# Side-chain edits at a nanobody interface with NosL

The target is the copper chaperone NosL from Campylobacterota, possibly a single domain of it: MKSFNLLLILAISFFTACNSTQHSGAKEPQSDSRVCPKCHMELDKSNAHSASIVKNNSLYYFDDIGCLILWSHENKLDAKSAKVFTKDSARYIDATKAHYKIGEKTPMSYGFVAFENSIEETIDFDEVRIKMLRGEHMANPKIRKQILGY

The starting binder is a 123-residue nanobody (VHH): EVQLVESGGGLVQPGGSLRLSCAASGFTFDDYNMGWFRQAPGQEREFVALITGWVDFTDYSDSARGRFTISRDNAKNTVYLQMNSLKPEDTGVYFCAAAEWSSGSYDDSWDYWGQGTQVTVSS

Predicted structure:
């Protein structure tokens, strides 16, 4: 009766495969949707300055637009599919449809703010993304001084 | 003392290739954004390419995109510019630049500059 020994070997292989999956370092989806996966801070109840994106059918929230951009870059995710919370209309809209300024205090100090309506001296999402990745944000003391004048 | 030393410039025919190198010393290389700029005679210095140290990101001027590749070797404290499909318009002095990741790394806000290496694209 050698068939039972083969079943035991297969069971051990399944346990090894599970352990290998755990050791792969794959990040699990965030089950607490109100905690930013980049900076680990909870979103303000107002949703101010926040963003969201879907990855692998899971919805992730970020307390700062800059955190969305950095996390998306690290995960090779196209940030253009994100939504951003607008200051003027207080709702999430497609990131590519929003208009942006830099200059506000934001939870991670990156300083980008989304507007649904066009206002003077706004930039688009692609420019926000490039500026973030270049280090051209208000968490950079030189950039903050240039923008705020102090 | 911070030093940036460019090398690899020279004379090349149109359509040719050059690889520029910039050896850096006197700072923690991994933490710095590195860039290449160029200046033709009688022209203002212009941006060519950058590679950030704080994230894995590269960017190019419109004239460089698709022809030039910036890269870095943190073990050798060296940044490279591979220039392909060279044109006479690429002629100029090429400067290496460095900026701390938490400082401005845009336009003329770079902290340190090399002395430059001449690139001449001519038949």
């Amino acid at each position: 009766m050698k068939s039972f020994n083969l079943l035991l070997i297969l069971a051990i292989s399944f346990f090894t495969a599970c352990n290998s999956t755990q050791h792969s370092g794959a990040k699990e989806p965030q089950s607490d949707s109100r905690v930013c996966p980049k900076c680990h801070m909870e979103l303000d109840k107002s949703n101010a300055h926040s963003a969201s994106i879907v990855k692998n059918n899971s919805l992730y929230y970020f307390d700062d637009i800059g955190c969305l951009i950095l996390w998306s870059h690290e995960n090779k995710l196209d940030a253009k599919s994100a939504k951003v919370f607008t200051k003027d209309s207080a709702r999430y809209i497609d990131a590519t449809k929003a208009h942006y300024k830099i200059g506000e205090k934001t939870p991670m100090s990156y300083g980008f703010v989304a507007f649904e309506n066009s206002i003077e001296e706004t930039i688009d999402f692609d420019e926000v993304r490039i500026k973030m990745l270049r280090g051209e944000h208000m968490a950079n003391p030189k950039i903050r001084k240039q923008i705020l004048g102090y | 003392e911070v030093q940036l030393v460019e090398s690899g410039g020279g004379l090349v025919q149109p359509g040719g290739s050059l690889r520029l190198s910039c050896a850096a010393s006197g700072f923690t290389f991994d933490d710095y954004n590195m860039g290449w700029f160029r200046q033709a005679p009688g022209q203002e210095r212009e941006f060519v390419a950058l590679i950030t140290g704080w994230v894995d990101f590269t960017d190019y001027s419109d004239s460089a995109r698709g022809r030039f590749t910036i890269s870095r070797d943190n073990a050798k404290n060296t940044v490279y510019l591979q220039m392909n499909s060279l044109k006479p318009e690429d002629t100029g002095v090429y400067f290496c630049a460095a900026a701390e990741w938490s400082s401005g790394s845009y336009d003329d806000s770079w902290d340190y500059w090399g002395q430059g290496t001449q690139v001449t694209v001519s038949s």

Numbering is sequential along each chain and follows no antibody scheme. The site on NosL comprises the helical residues His73, Arg129, Ile130, Leu133, Arg134, Lys142, Ile143 and Gln146, and the loop residues Gly135, Glu136 and Asn140. All structures and binding outcomes here are computational predictions, and none comes from an experiment. Each round edits the best design so far and is compared with it.

## CDR3 and the CDR2 tip

Round 1 changes Trp54 to Ser, Ser102 to Gly and Tyr106 to Asp in the binder. Trp54 lies against target Leu70, Met132, Leu133, Gly135 and His137, and hydrogen-bonds to the Leu133 backbone. Ser102 makes a backbone hydrogen bond to target Asn140, and Tyr106 rests on target Arg134 and Glu136. The variant ranks better, and all three edits are carried forward. Ser54 and Asp106 have no steady target contact, while Gly102 keeps the Asn140 bond. The pose shifts, and the backbones of binder Ser103 and target Arg134 become hydrogen-bonded. Smaller residues may let CDR3 settle closer, but this round cannot credit any single edit.

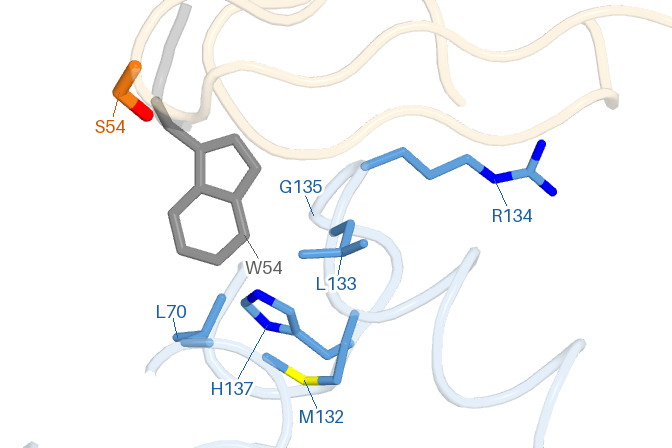
Trp54 to Ser, with the old side chain in gray, the new one in orange, and target Leu70, Met132, Leu133, Arg134, Gly135 and His137 in blue. Throughout, dashed lines are the polar contacts of just the one model drawn; the text counts only contacts that most of the models share.

Round 2 changes Asp111 to Glu, lengthening a side chain that forms a salt bridge with target Lys142. The edit is expected to hurt and is dropped. Glu111 only grazes the lysine, and binder Gly102 loses its bond to target Asn140. Since the charge is unchanged, the salt bridge probably depends on the shorter reach of aspartate.

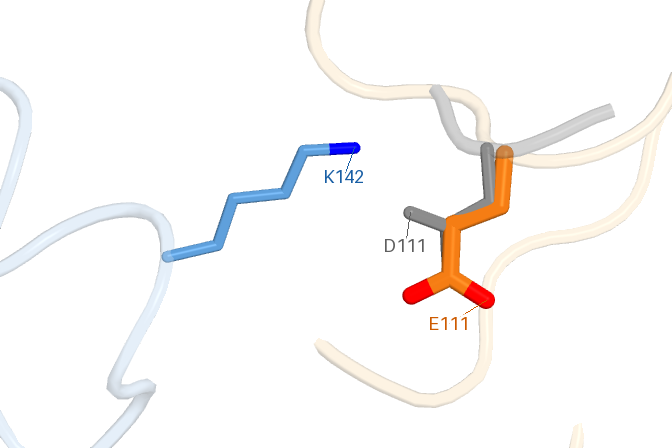
Asp111 to Glu, beside target Lys142.

In round 3, the edit is Gly102 to Gln, where the backbone bonds to target Asn140. The variant is far less likely to bind, by the model, and is set aside. It has no reliable placement on NosL, so a lack of room for glutamine is only an inference.

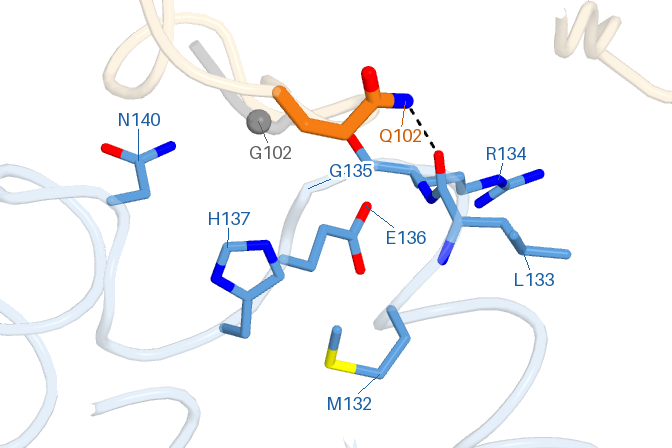
Gly102 to Gln, with target Met132 through His137 and Asn140.

Round 4 changes Ser105 to Asn, at a position in light contact with target Arg134. This design is predicted to bind more tightly and becomes the best design so far. Asn105 hydrogen-bonds to the arginine, as does the backbone of binder Gly104. These bonds may help steady the loop.

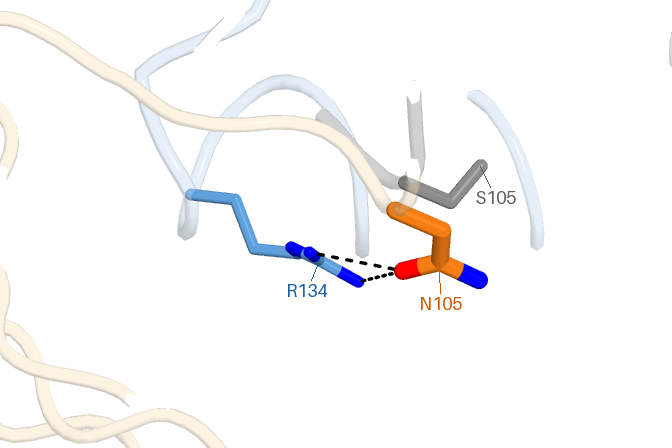
Ser105 to Asn, beside target Arg134.

## The loops around target Arg134 and the flanks of the site

Round 5 combines Thr52 to Val, Phe57 to Tyr and Gly104 to Leu. Thr52 brushes target Leu133 and Arg134, Phe57 sits against both, and the Gly104 backbone bonds to the arginine. The combination ranks far worse and is discarded. No dependable pose emerges. A lost hydroxyl at 52, an added one at 57 or new bulk at 104 could each be responsible.

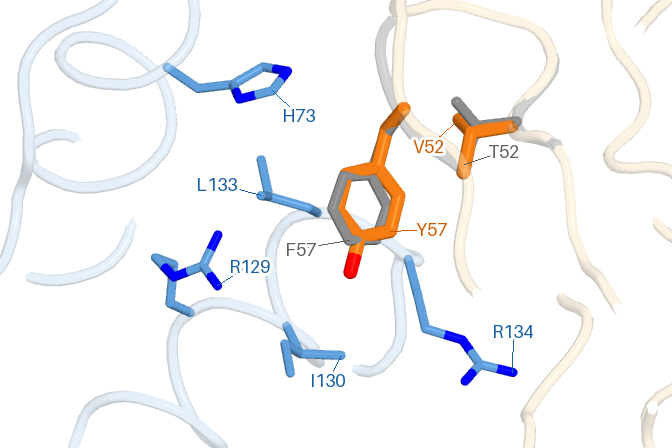
Phe57 to Tyr and Thr52 to Val, laid onto the earlier pose near target His73, Arg129, Ile130, Leu133 and Arg134.

Round 6 changes Ser103 to Ala, at a residue that bonds to target Arg134 through its backbone. The result is expected to be a weaker binder, so serine stays. Ala103 keeps those bonds and binder Trp101 gains contact with target Ala139, but binder Asn33 and Gly104 lose their bonds to the arginine. The serine hydroxyl may help shape the surrounding loops.

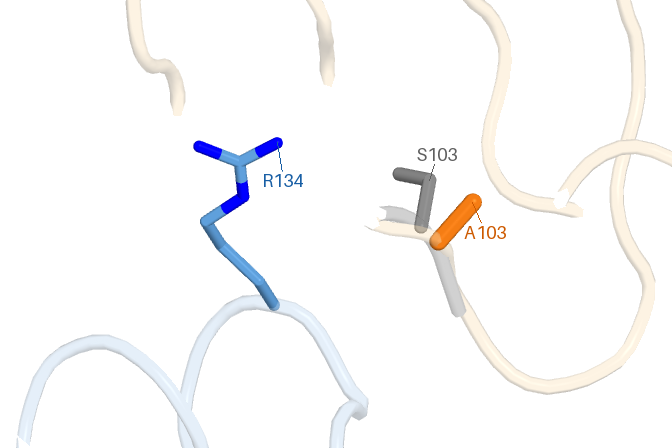
Ser103 to Ala, beside target Arg134.

Round 7 changes Asp56 to Glu in CDR2, where the backbone bonds to target His73. The variant ranks worse and is not kept. Glu56 retains that bond and adds a salt bridge to target Lys76, while binder Gly104 loses its bond to target Arg134. An ion pair at the edge of the site may be worth too little to offset a disturbance at its center.

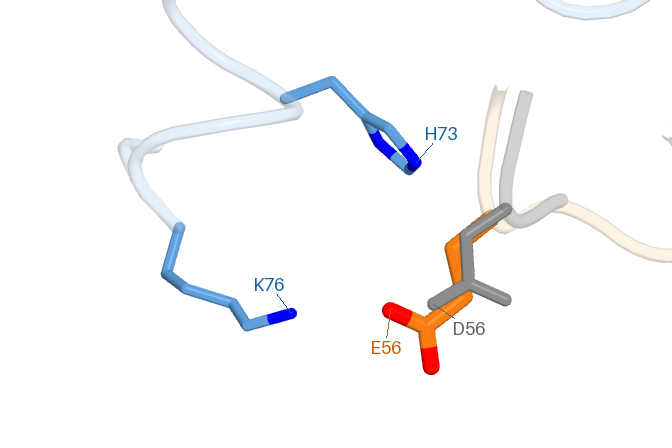
Asp56 to Glu, with target His73 and Lys76.

In round 8, Ser109 to Trp replaces a residue that lightly touches target Lys142. The design is predicted to bind much more weakly and is dropped. Trp109 lies against target Ile143, and binder Ser103 gains a bond to the target Arg134 backbone, but binder Asn33 and Gly104 lose their bonds to that arginine. Accommodating the large ring probably displaces the loops.

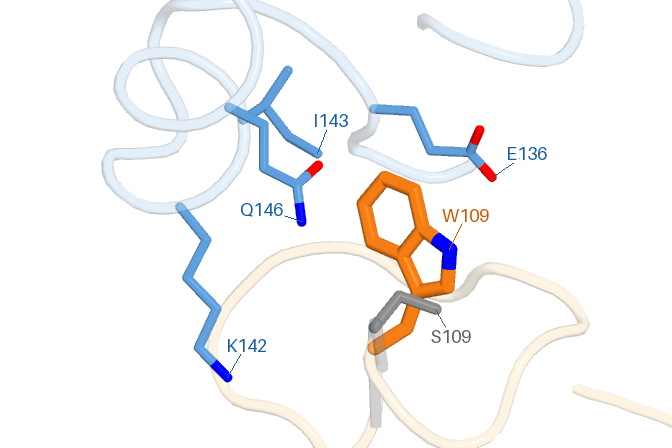
Ser109 to Trp, among target Glu136, Lys142, Ile143 and Gln146.

Round 9 changes Gly102 to Ser, restoring the starting residue where glycine skims target Arg134, Gly135 and Asn140. The edit is expected to hurt greatly, and glycine stays. Ser102 makes only faint contact. The backbone of binder Trp101 gains a bond to target Asn140, but Ser103 loses its backbone pairing with target Arg134, and Gly104 loses its bond there too. The loop seems to need the small size or backbone freedom of glycine, which suggests that Gly102 contributes to the gain in round 1.

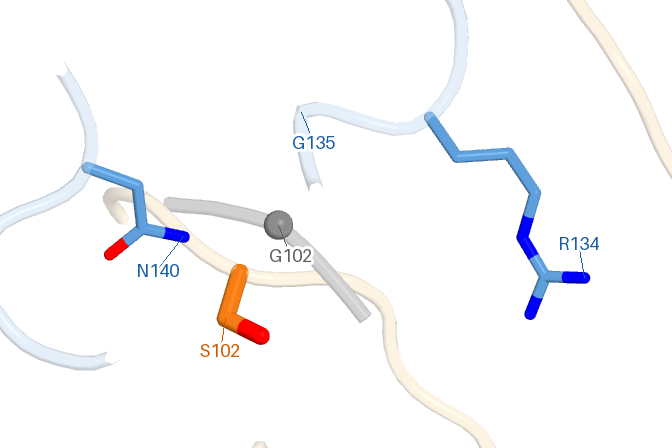
Gly102 to Ser, with target Arg134, Gly135 and Asn140.

Round 10 changes Leu50 to Ser, at a side chain that rests against target Arg134. This variant ranks far worse and is discarded. The model cannot place it with confidence. Leucine plausibly offers a nonpolar surface for the long arginine side chain, which a small polar residue cannot supply.

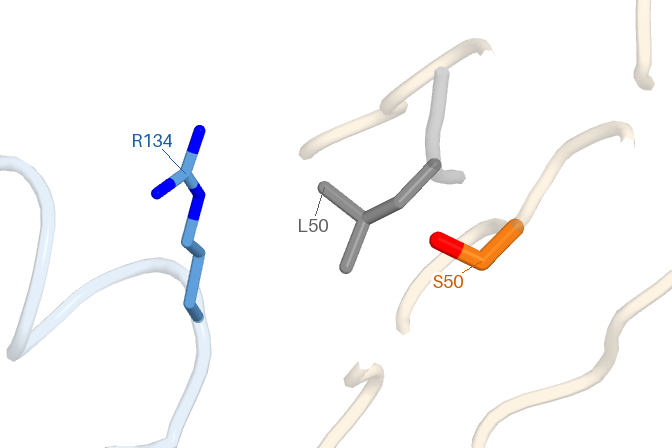
Leu50 to Ser, beside target Arg134.

Round 11 changes Asn105 to Thr, replacing a hydrogen-bond partner of target Arg134. The result is expected to be a stronger binder and is carried forward. Thr105 only grazes the arginine, and binder Ser103 and Gly104 give up backbone bonds to it, although the backbone-to-backbone pairing of Ser103 survives. Binder Thr52 now presses against that arginine, the Ser109 backbone bonds to target Lys142, and Asp106 approaches the like-charged target Glu136. The branched threonine may favor a loop shape that fits better overall, but these mixed changes do not clearly explain the gain.

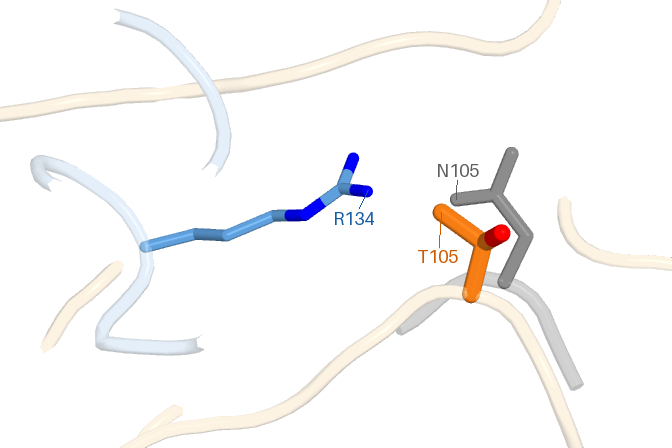
Asn105 to Thr, beside target Arg134.

Round 12 makes the Ser103 to Ala edit with Thr105 now present and the serine backbone still paired with that of target Arg134. The variant is predicted to bind far more weakly and is not kept. The pairing persists, but binder Thr52 loses its packing against the arginine, Ser109 loses its bond to target Lys142, and Asp106 moves away from target Glu136. As in round 6, the losses fall elsewhere, consistent with a structural role for the hydroxyl.

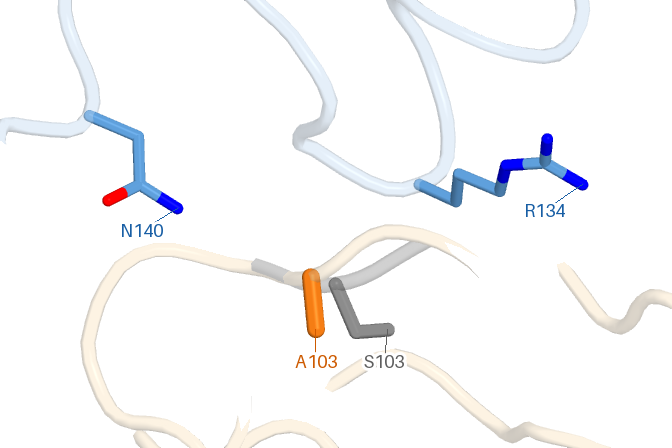
Ser103 to Ala, with target Arg134 and Asn140.

## The CDR2 face and its CDR1 and CDR3 neighbors

Round 13 combines Thr52 to Ile, Val55 to Pro and Gly104 to Ala. Thr52 lies against target Arg134, Val55 brushes target His73 and Leu133, and Gly104 skims target Arg134, Glu136 and Ile143. Together the edits are expected to hurt badly, and none is kept. The binding geometry is left uncertain. Added bulk near the arginine or a proline constraint on CDR2 could be the cause, but the effects cannot be separated.

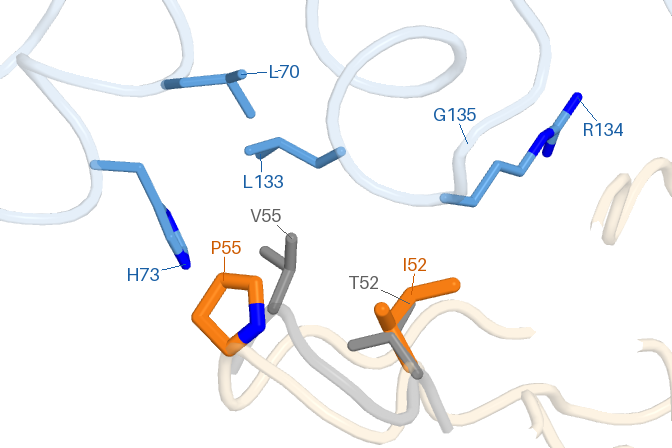
Val55 to Pro and Thr52 to Ile, laid onto the earlier pose near target Leu70, His73, Leu133, Arg134 and Gly135.

Round 14 changes Asp59 to Tyr, Gly102 to Leu and Gly104 to Asn. Asp59 forms a salt bridge with target Arg134, Gly102 bonds to target Asn140, and Gly104 has the same light contacts as before. The variant ranks far worse and is dropped. It adopts a different pose, in which Tyr59 meets target Met41 and bonds to the backbone of target Glu42, Leu102 grazes target Met108, and Asn104 rests on target Cys39 and His40. The move suggests that the edited loops no longer suit the original site.

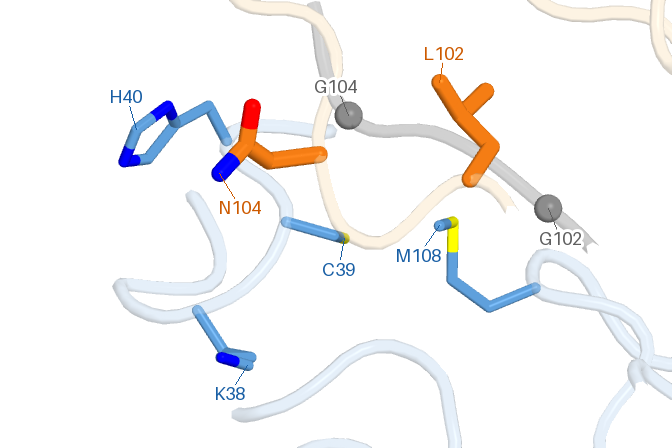
Gly104 to Asn and Gly102 to Leu, with the old binder laid onto the new pose near target Lys38, Cys39, His40 and Met108.

In round 15, the edit is Ser109 to Leu, where the backbone bonds to target Lys142. By the model, this design is less likely to bind, so serine stays. Leu109 contacts target Glu136, Lys142 and Ile143, and binder Asp106 leaves the vicinity of that glutamate. In CDR2, Thr52 loses its packing against target Arg134, and Phe57 against target Ile130. As with tryptophan, a larger side chain here appears to gain local contact at the expense of the fit elsewhere.

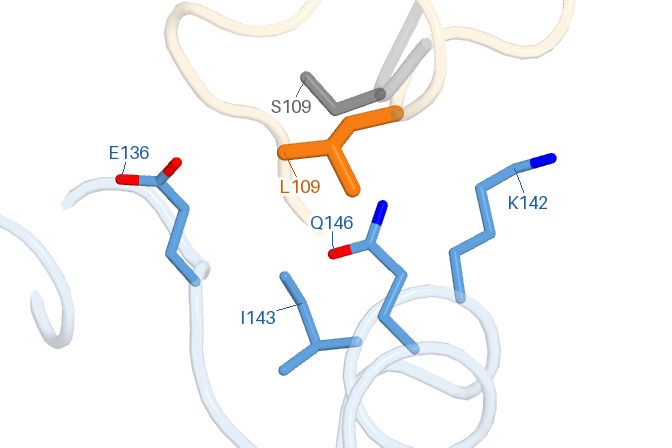
Ser109 to Leu, among target Glu136, Lys142, Ile143 and Gln146.

Round 16 changes Asp59 to Asn, at the salt bridge with target Arg134. The result is expected to be a much weaker binder and is set aside. No trustworthy pose is found. Asparagine has nearly the same shape but no charge, so the negative charge is probably what matters here.

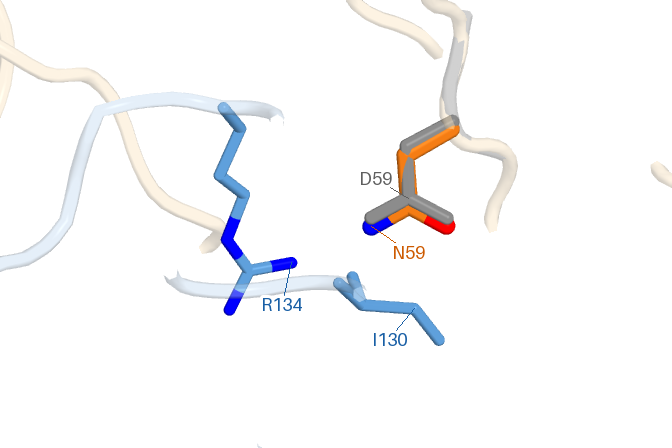
Asp59 to Asn, laid onto the earlier pose near target Ile130 and Arg134.

Round 17 combines Asn33 to His, Phe57 to Ile and Ser109 to Asp. Asn33, in CDR1, bonds to the target Arg134 backbone, Phe57 covers target Ile130, Leu133 and Arg134, and Ser109 bonds to target Lys142. The variant ranks far worse and is discarded. Its position on NosL is unresolved. Losing the aromatic ring over a largely nonpolar patch is one plausible cause, though no edit is isolated.

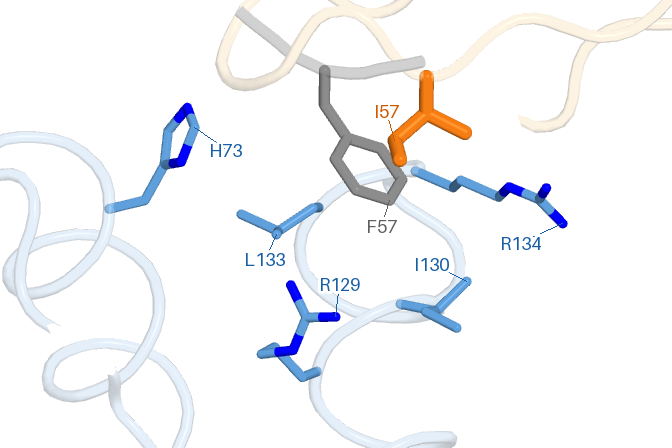
Phe57 to Ile, with target His73, Arg129, Ile130, Leu133 and Arg134.

Round 18 changes Asn33 to Gln, Gly102 to Trp and Ser103 to Gln. Asn33 and Ser103 bond to the target Arg134 backbone, and Gly102 to target Asn140. The design is predicted to bind far more weakly and is not kept. The model settles on no reliable complex. Crowding at 102 would agree with earlier rounds, but either glutamine could also contribute.

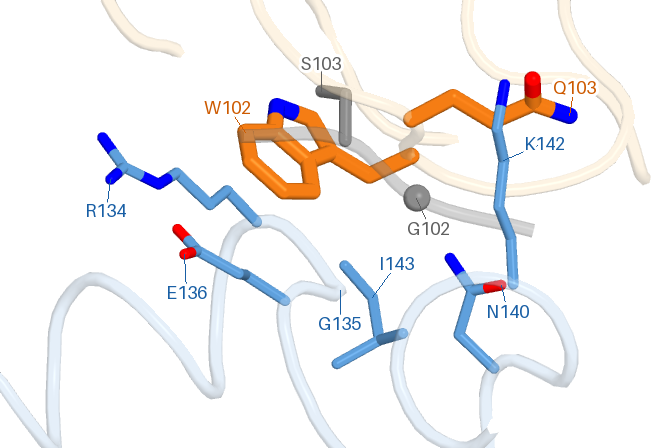
Gly102 to Trp and Ser103 to Gln, with target Arg134, Gly135, Glu136, Asn140, Lys142 and Ile143.

## The interface as a whole

The best design overall comes from round 11: EVQLVESGGGLVQPGGSLRLSCAASGFTFDDYNMGWFRQAPGQEREFVALITGSVDFTDYSDSARGRFTISRDNAKNTVYLQMNSLKPEDTGVYFCAAAEWGSGTDDDSWDYWGQGTQVTVSS

It carries Trp54 to Ser, Ser102 to Gly, Ser105 to Thr and Tyr106 to Asp. It ranks far better than the start, and its interface is predicted with confidence.

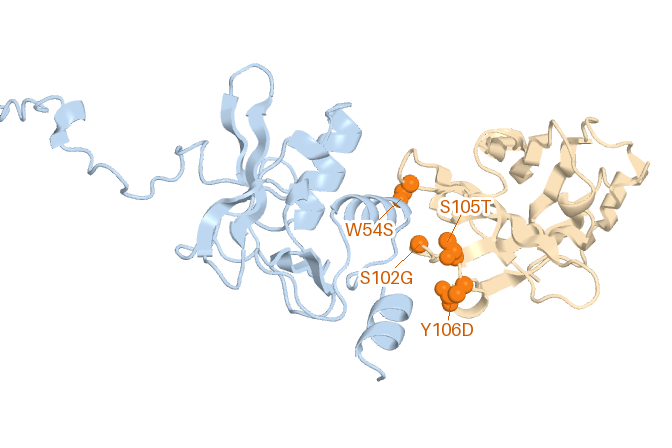
The final complex, with the target in pale blue, the binder in pale orange and the side chains that differ from the start as orange spheres.

The predictions favor a binder built around target Arg134. Binder Asp59 supplies a negative charge and Leu50 a nonpolar surface, and single edits support both roles. Thr52 also lies against the arginine, Asn33 bonds to its backbone, and the aromatic Phe57 extends the contact to target Ile130 and Leu133. These three are edited only in combinations, so their requirements are less certain.

In CDR3, the predictions favor glycine at 102 beside target Asn140, serine at 103 against the arginine backbone, and threonine over asparagine or serine at 105. Glycine is also the safer choice at 104, although it is never replaced alone. On the flanks, short side chains are preferred: Asp56 by target His73, and Ser109 and Asp111 by target Lys142.

The changes to avoid, by the model, are neutralizing Asp59, making position 50 small and polar, adding a side chain at 102, removing the hydroxyl at 103, lengthening the flanking aspartates and placing a bulky nonpolar residue at 109. New contacts at the rim are not expected to help when they loosen the fit around target Arg134.